Antibody substitutions against a bacterial DUF86 protein

The binder, an antibody Fv, covers a largely helical surface of a bacterial DUF86 domain-containing protein, where hydrophobic patches lie among charged side chains. All structures and binding changes described here are computational predictions, unconfirmed by measurement.

Target sequence: MTPADPAVVRRKLSLIVNNLQSLESVRHIAPARYREDLFLRKGTERLLQETIEAAIDINTHLLVRGGYAPPDDYFRGFLLLAEQGILSPELAVSLAPSAGLRNRLVHEYDDLVDAIVLDAVTKLLHLYPQYVAAIERHCRSLTPPI

Starting binder: VH: QVQLQQSDAELVKPGASVKISCKASGYTITDYYMHWAKQKPEQGLEWIGYILASDDYTKYNEKFKGKATLTADKSSSTAYMQLNSLTSEDSAVYFCKRDYIDHWGQGTTLTVSS VL: DIQMTQSPASLSVSVGETVTITCRASENVYYGVAWYQQKQGKSPQLLVYAADFLADGVPSRFSGSGSGTQYSLKINSLQSEDFGSYYCQHYDFFSYTFGGGTRLEIK

Computed backbone of the complex, before any changes:
């Protein structure tokens, strides 16, 4: 069993932080204006997908290095981090549905998703900074301060 | 400890409006979505919508658009739901609920009668 | 909209029996299912989240299961305090739908 590598985790966290900064510009765009701009829509969807996938990768890394078997689905991966004390149960329950959103972004491509995507931007901007903070806190516990 | 204290039961006439409050304590109201749900006697629960108090972002079940209006007051840590143009179909118990795992208000009974 | 079809609507059983309540989602909900218990005159209480995670303080005789569109709540060895109503709920970023409920009564 190999201990978790904080540097690998922190590179994924940097991706999340950068994508959240980019998503901030979408936060308050009126739905009609969002719908009219194809590149804005596709860019936003891609940023959401990448952000969620980076978190899933972090979850899998921490779980496997913590002695868990790889999770059998990404939704439950968030909840398993709460069992390890890395995420609070409340935060994990709120984050886990992002796995469902990621699945929809990968498998579904229709215009009805636009309203859901804008709602998701607001949720990620609220939740994912808390995820980053919790993972950073855990990484510091693995690497003693200098 | 987290508590959601809702306003007292209301008896109102058809056509009136009512504003139900949900006062949060034991946490920072801007950190969590606040949901609202309706339960008619002997029936199931219906999701009405939610609000995030930090930026007043709201989302409604389509069935309740125009019926319900969700607001929040950060300074008093209180969420509100206003119900307009009341009819007997609006008679129900209404709950607030904090997002994440578990924390429901005690419910507010609304009775609409002539 | 995702719909949750809960069955049965009511169930009359004796203490000590095993009960199963089901919810069928109109499409795949990827374990985004919670189960609540509601006693008469009280607010709902969380029993199970994420299909099969037991909430803190909930007795181990309760369990959740399922995947895809089919989810179940099981109560082994029913106790007298287990009477009341039970609700499933789908939750994700875009849907917050309750099932129609199951009234569990003593036979």
């Amino acid at each position: 069993m190999t201990p978790a590598d904080p540097a690998v985790v922190r590179r994924k966290l940097s991706l999340i932080v950068n994508n959240l900064q980019s998503l901030e510009s979408v936060r308050h765009i009126a739905p009609a204006r969002y719908r009219e701009d194809l590149f804005l829509r596709k860019g936003t969807e891609r940023l959401l997908q990448e952000t969620i996938e980076a978190a899933i990768d972090i979850n899998t890394h921490l779980l496997v290095r913590g002695g868990y078997a790889p999770p059998d689905d990404y939704f439950r991966g968030f909840l398993l981090l709460a069992e390890q004390g890395i995420l609070s149960p409340e935060l994990a329950v709120s984050l886990a549905p992002s796995a469902g959103l990621r699945n929809r972004l990968v498998h579904e491509y229709d215009d009805l998703v636009d309203a859901i995507v804008l709602d998701a931007v607001t949720k990620l901007l609220h939740l994912y900074p808390q995820y980053v903070a919790a993972i950073e806190r855990h990484c510091r516990s693995l690497t003693p301060p200098i | 400890q987290v508590q959601l204290q809702q306003s007292d039961a209301e008896l109102v006439k058809p056509g009136a409006s009512v504003k139900i409050s949900c006062k949060a304590s034991g946490y920072t109201i801007t950190d969590y979505y606040m949901h609202w749900a309706k339960q008619k006697p002997e029936q199931g629960l219906e999701w009405i919508g939610y609000i995030l108090a930090s930026d007043d972002y709201t989302k409604y079940n389509e069935k309740f658009k125009g019926k319900a209006t969700l607001t929040a007051d950060k300074s008093s840590s209180t969420a509100y739901m206003q119900l307009n143009s009341l009819t007997s179909e609006d008679s129900a118990v209404y709950f607030c609920k904090r997002d994440y795992i578990d924390h429901w208000g005690q419910g507010t009974t609304l009775t609409v009668s002539s | 909209d995702i719909q949750m079809t809960q069955s049965p609507a009511s169930l009359s059983v004796s203490v000590g029996e095993t009960v199963t309540i089901t919810c069928r989602a109109s499409e795949n909900v990827y374990y985004g299912v919670a189960w609540y218990q509601q006693k008469q005159g009280k607010s709902p209480q969380l029993l199970v989240y994420a299909a099969d995670f037991l909430a803190d303080g909930v007795p181990s005789r309760f369990s959740g299961s399922g995947s895809g569109t089919q989810y179940s709540l099981k109560i082994n060895s029913l106790q007298s305090e287990d009477f009341g109503s039970y609700y499933c709920q789908h939750y994700d970023f875009f849907s917050y739908t309750f099932g129609g409920g199951t009234r569990l009564e003593i036979k």

Numbering is sequential along each chain. Binder residues are marked VH or VL, and unmarked residues belong to the target. Each design is compared with the template, the best design so far.

1. Does VH Tyr50→Ile / VL Tyr91→Phe / VL Phe94→Tyr / VL Tyr96→Phe leave binding intact? No, it greatly impairs predicted binding. In the template, VH Tyr50 rests against Lys123 and VL Tyr96 hydrogen-bonds to it, while VL Tyr91 contacts Phe75, Val93 and Pro97, and VL Phe94 meets Arg104 and Ile116. The variant cannot be placed reliably, so disruption around Lys123 is only a possible cause.

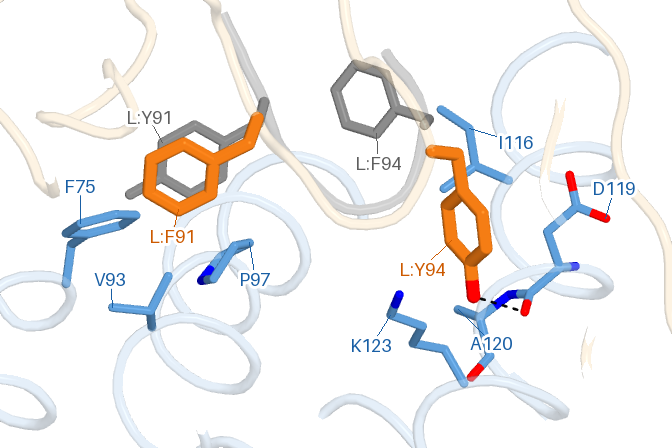
VL Phe94→Tyr / VL Tyr91→Phe near Phe75, Pro97 and Ile116, with old side chains gray, new ones orange and target residues blue. These views use one predicted model apiece and draw its polar contacts as dashes; the text counts only contacts that most of the models share.

2. Does VH Leu52→Gln / VH Tyr100→Arg strengthen the binder's hold on the target? No, predicted binding gets much weaker. VH Leu52 originally lies against His126, and VH Tyr100 against Glu90, Ser94 and Leu127. No dependable pose emerges, but flexible polar side chains may replace that packing poorly.

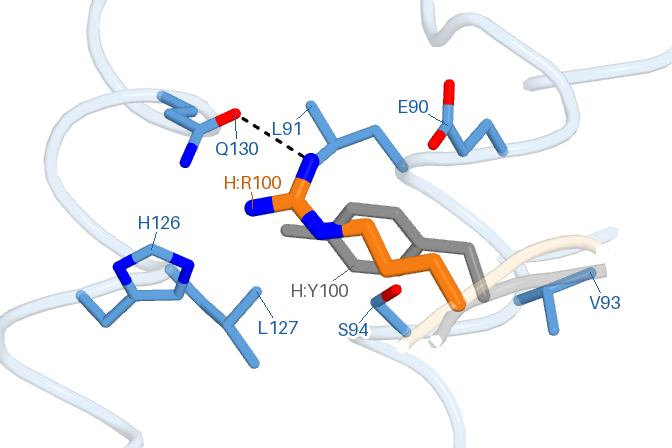
VH Tyr100→Arg beside Glu90, Ser94 and Leu127.

3. Would the VH Asp99→Gly / VL Tyr30→Asp variant bind more weakly than the template, or more strongly? More strongly, the model predicts, and it becomes the template. VH Gly99 gives up a salt bridge to Lys123, but backbone hydrogen bonds appear from VH Tyr100 and VH Ile101 to Glu90, and from VL Phe93 to Lys123. Glycine's flexibility may let the loop settle. VL residue 30 trades Asn103 for Phe75, although its new charge lies near the similarly negative Asp73. Neither substitution can be credited alone.

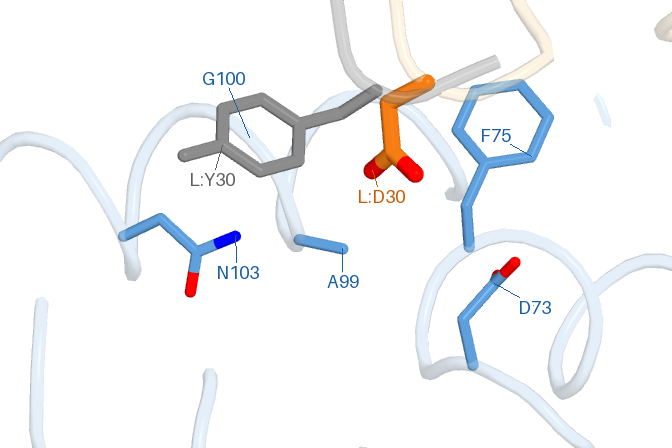
VL Tyr30→Asp near Asp73, Phe75 and Asn103.

4. Does VH Tyr100→His / VL Phe53→Tyr / VL Tyr91→Phe leave binding intact? Yes, and it improves predicted binding, so all three carry forward. VH His100 keeps the packing against Val93 and Ser94 while adding hydrogen bonds to Glu90 and Ser94. VL Tyr53 stays on Leu79 and hydrogen-bonds to Glu83, as its hydroxyl allows. VL Phe91 adds Phe75 to its hydrophobic neighbors, Val93 and Pro97. The gain plausibly reflects new polar bonds made without sacrificing ring packing.

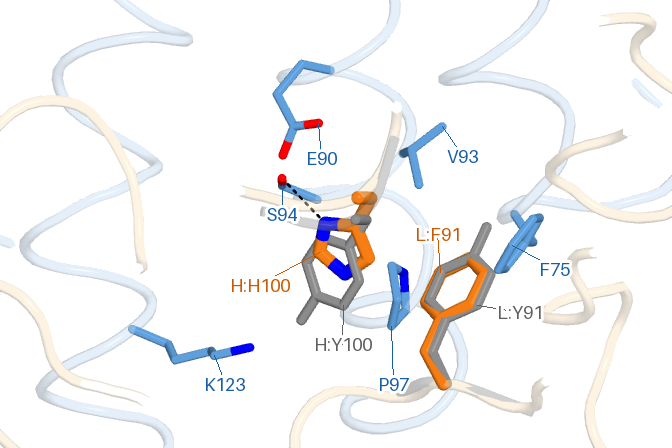
VH Tyr100→His / VL Tyr91→Phe among Phe75, Glu90, Val93 and Ser94.

5. Does VH Asp31→Gln / VH Asp55→Gly / VH Gly99→Arg / VL Phe93→Thr strengthen the hold? No, computed binding falls sharply, and no reliable pose is found. In the template, VH Asp31 bonds to His126 through the backbone, VH Asp55 pairs with Arg27, and VH Gly99 grazes Glu90. VL Phe93 nestles among residues including Pro97, Leu101, Leu124 and Leu127. Removing that ring and the Arg27 salt bridge could both be costly.

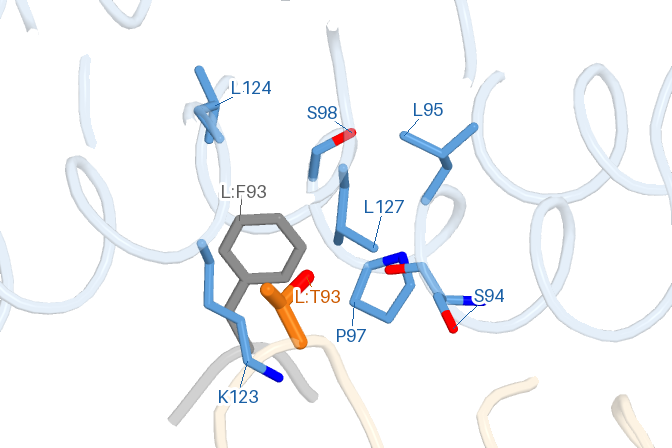
VL Phe93→Thr laid onto the template's pose, near Pro97, Leu124 and Leu127.

6. Would VL Tyr53→Leu / VL Asp92→Glu / VL Phe93→Tyr make binding weaker or stronger? Much weaker, by prediction. VL Leu53 keeps Leu79 but loses Glu83, and VL residue 92 still only brushes Pro97. VL Tyr93 retains just Leu101 from the phenylalanine's broad contacts, suggesting that this mostly hydrophobic pocket accommodates a hydroxyl poorly.

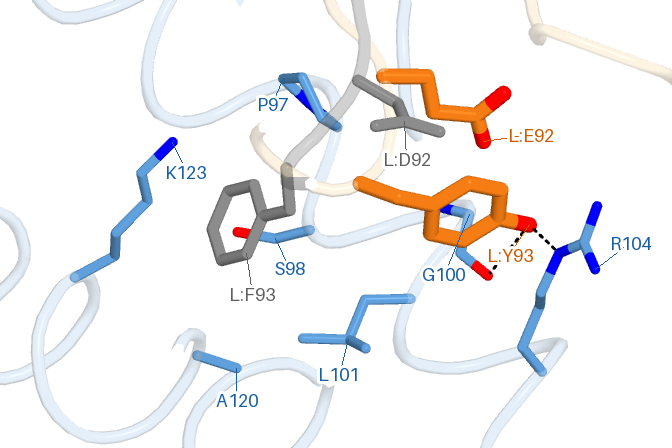
VL Phe93→Tyr / VL Asp92→Glu near Pro97, Leu101 and Lys123.

7. Does VH Tyr57→Val / VL Gly32→Ser / VL Tyr49→Phe / VL Tyr53→Asp leave binding intact? No, modelled binding suffers badly. VH Val57 keeps Thr122 but loses the packing and hydrogen bond with Asp119, and VL Phe49 loses Leu79. VL Asp53 puts a negative charge beside Glu83, its predecessor's hydrogen-bond partner. New contact between VL Ser32 and Phe75 apparently cannot compensate.

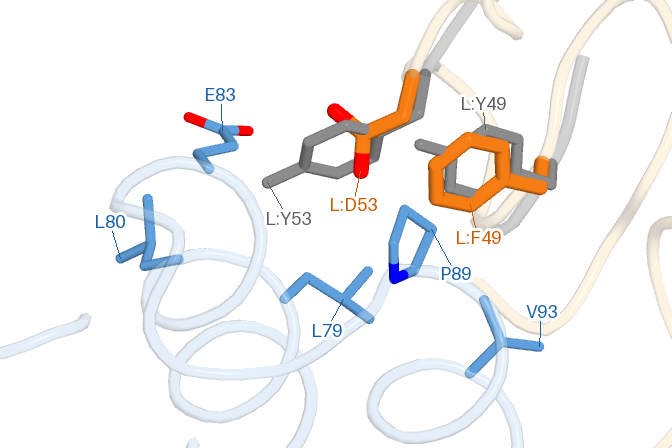
VL Tyr49→Phe / VL Tyr53→Asp beside Leu79, Glu83 and Val93.

8. Does VL Asp30→Gly / VL Tyr53→His tighten the binder's grip? No, binding is expected to weaken greatly. VL Gly30 escapes Asp73's charge but loses Phe75. VL His53 keeps Leu79 and the Glu83 hydrogen bond, yet no longer packs against Glu83, and VL Tyr49 slips off Leu79. Reduced packing may contribute, though these modest changes hardly explain so large a drop.

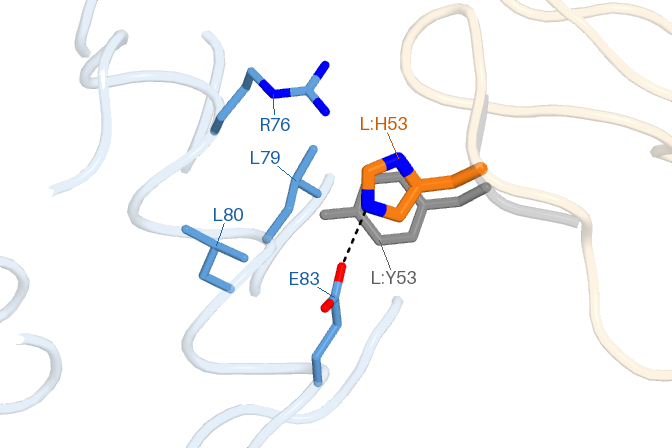
VL Tyr53→His beside Arg76, Leu79 and Glu83.

9. Would VH Lys59→Tyr / VL Tyr53→Asn / VL Phe93→Thr give weaker or stronger binding? Far weaker, according to the model. VH Tyr59 touches Asp119 but cannot form the lysine's salt bridge. VL Asn53 scarcely reaches Leu79 or Glu83. VL Thr93 keeps Ala120 and the backbone bond to Lys123, but seems too small and polar for the rest of the pocket.

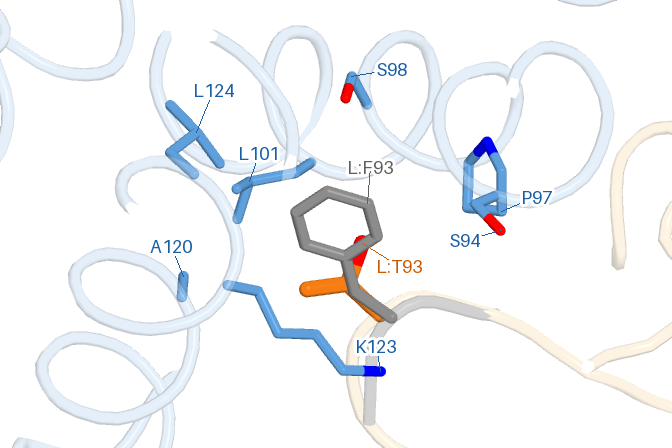
VL Phe93→Thr near Leu101, Ala120 and Lys123.

10. Does binding survive VH Tyr50→Trp / VL Asp30→Arg / VL Tyr53→Arg / VL Phe93→Thr intact? No, it is predicted to be severely impaired. The replaced residues contact Lys123, Phe75, the Leu79 and Glu83 patch, and the Leu101 pocket, respectively. Without a trustworthy pose the cause is uncertain, though threonine again replaces a deeply engaged ring.

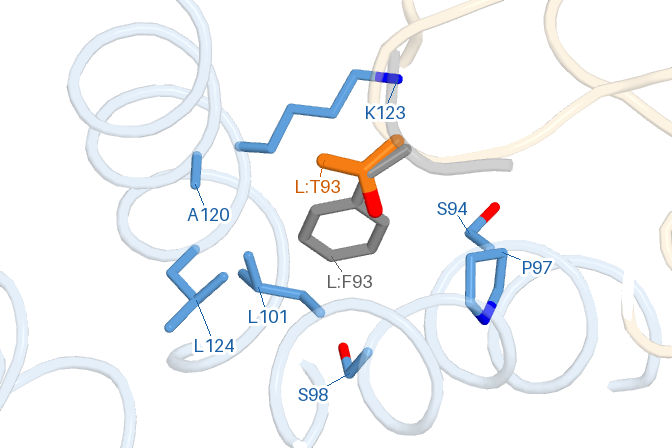
VL Phe93→Thr among Pro97, Leu101 and Leu124.

11. Does VH Asp31→Tyr / VL Asp30→Tyr / VL Asp92→Lys strengthen the hold? No, computed binding gets much weaker. These aspartates respectively make a backbone bond to His126, lean on Phae75 and skim Pro97. Replacing them makes the binder more positive, perhaps unfavorably near Lys123, but no reliable structure supports an explanation.

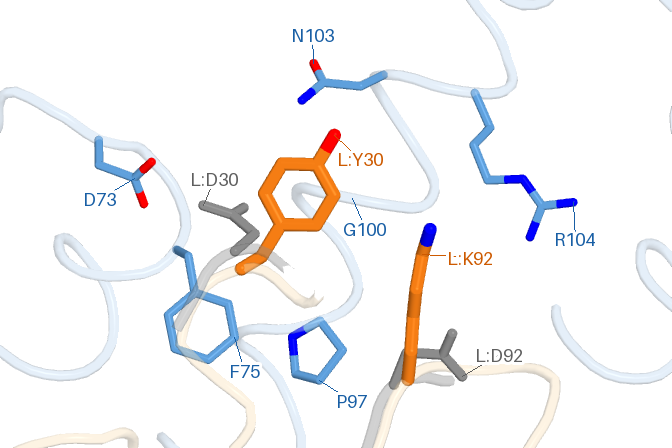
VL Asp30→Tyr / VL Asp92→Lys laid onto the template's pose, near Asp73, Phe75 and Pro97.

12. Would the VH Leu52→Ala / VL Gly32→Ser variant bind more weakly or more strongly? Probably neither, as predicted binding is roughly equal, and the template stays. VH Ala52 largely withdraws from His126, but VH Tyr33, VH Asp55 and VH Tyr57 gain contacts there. VL Ser32 settles against Phe75 as VL Asp30 leaves it. Gains and losses may cancel.

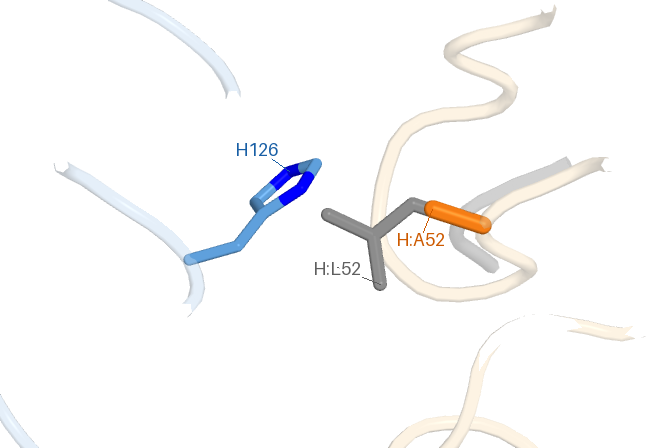
VH Leu52→Ala beside His126.

13. Does VL Asp30→Trp / VL Tyr31→Asp / VL Asp52→Asn / VL Asp92→Ser leave binding intact? No, predicted binding drops steeply. VL Trp30 reaches Phe75 and Gly100, while VL Ser92 remains marginal. VL Asp31 gains a salt bridge to Arg76, but neutral VL Asn52 forfeits one. Replacing the ring against Asp73 with a like charge may hurt, as may the loss elsewhere of VH Lys59's salt bridge to Asp119.

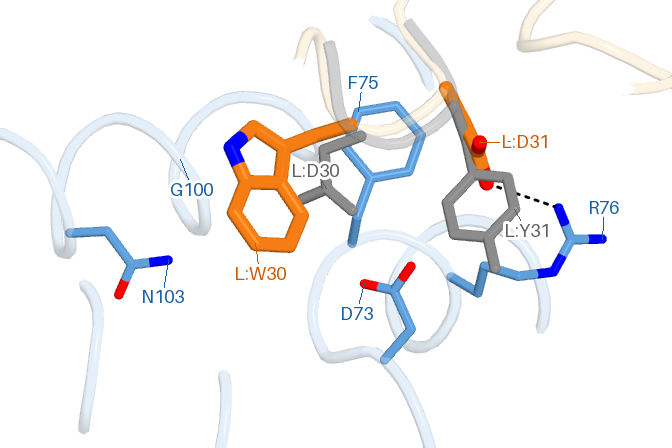
VL Tyr31→Asp / VL Asp30→Trp near Asp73, Phe75 and Arg76.

14. Does VH Leu52→Tyr / VL Gly32→Ala / VL Phe93→Leu / VL Tyr96→Trp strengthen the hold? Yes, predicted binding strengthens, and all four are kept. VH Tyr52 stays against His126, which gains hydrogen bonds from VH Tyr33 and VH Asp55. VL Ala32 brings a methyl group to Phe75. VL Leu93 covers less of the pocket but keeps Pro97, Leu101 and the backbone bond to Lys123, whereas VL Trp96 loses the tyrosine's Lys123 bond. Gains around His126 may outweigh these losses, though no substitution is tested alone.

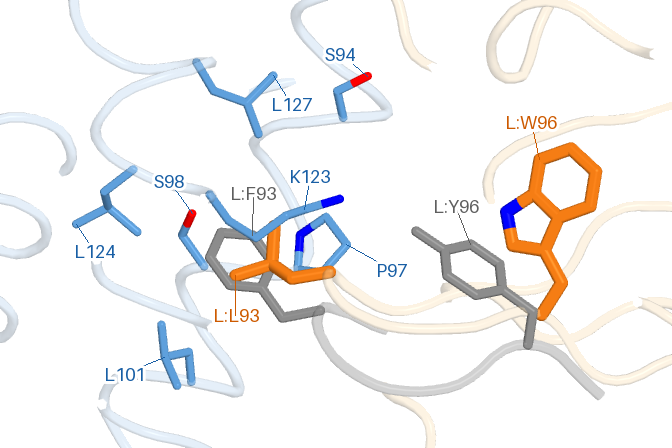
VL Phe93→Leu / VL Tyr96→Trp near Pro97, Leu101 and Lys123.

Design 14, which inherits the substitutions of designs 3 and 4, is the best overall. Its interface is confidently modelled, and it is predicted to bind far better than the starting antibody.

Final binder: VH: QVQLQQSDAELVKPGASVKISCKASGYTITDYYMHWAKQKPEQGLEWIGYIYASDDYTKYNEKFKGKATLTADKSSSTAYMQLNSLTSEDSAVYFCKRGHIDHWGQGTTLTVSS VL: DIQMTQSPASLSVSVGETVTITCRASENVDYAVAWYQQKQGKSPQLLVYAADYLADGVPSRFSGSGSGTQYSLKINSLQSEDFGSYYCQHFDLFSWTFGGGTRLEIK

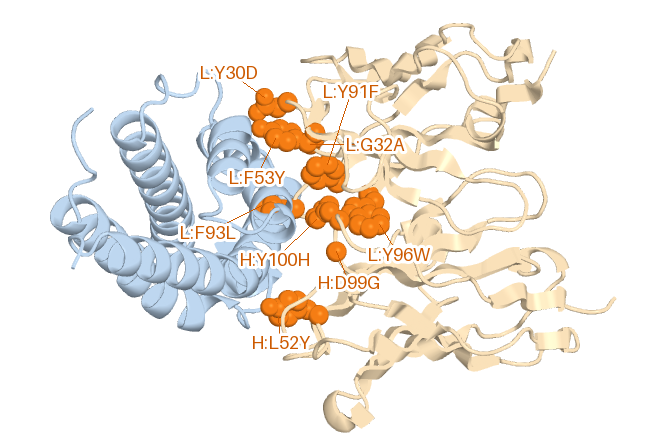
The final complex, with the target pale blue, the binder pale orange and side chains that differ from the start as orange spheres.

The predictions favor hydrophobic cover over Phe75, Leu79, Val93, Pro97 and Leu101, supplied by rings at VL positions 31, 49, 53 and 91, a small alanine at VL 32, and leucine or phenylalanine at VL 93. They also favor matched polar partners: VL Tyr53 for Glu83, VH His100 (following VH Gly99) for Glu90 and Ser94, VH Tyr57 and VH Lys59 for Asp119, VL Asp52 for Arg76, and VH Asp55 for Arg27. VH Tyr33, VH Tyr52 and VH Asp55 surround His126.

The predictions disfavor designs that put threonine or tyrosine at VL 93, replace VL Tyr53, remove those salt bridges, or swap the rings against Asp73 and Glu83 for acids. Like charge is not always decisive, however, since every design replacing VL Asp30 fares worse despite that residue's closeness to Asp73. Because the substitutions come in groups, each preference remains an inference.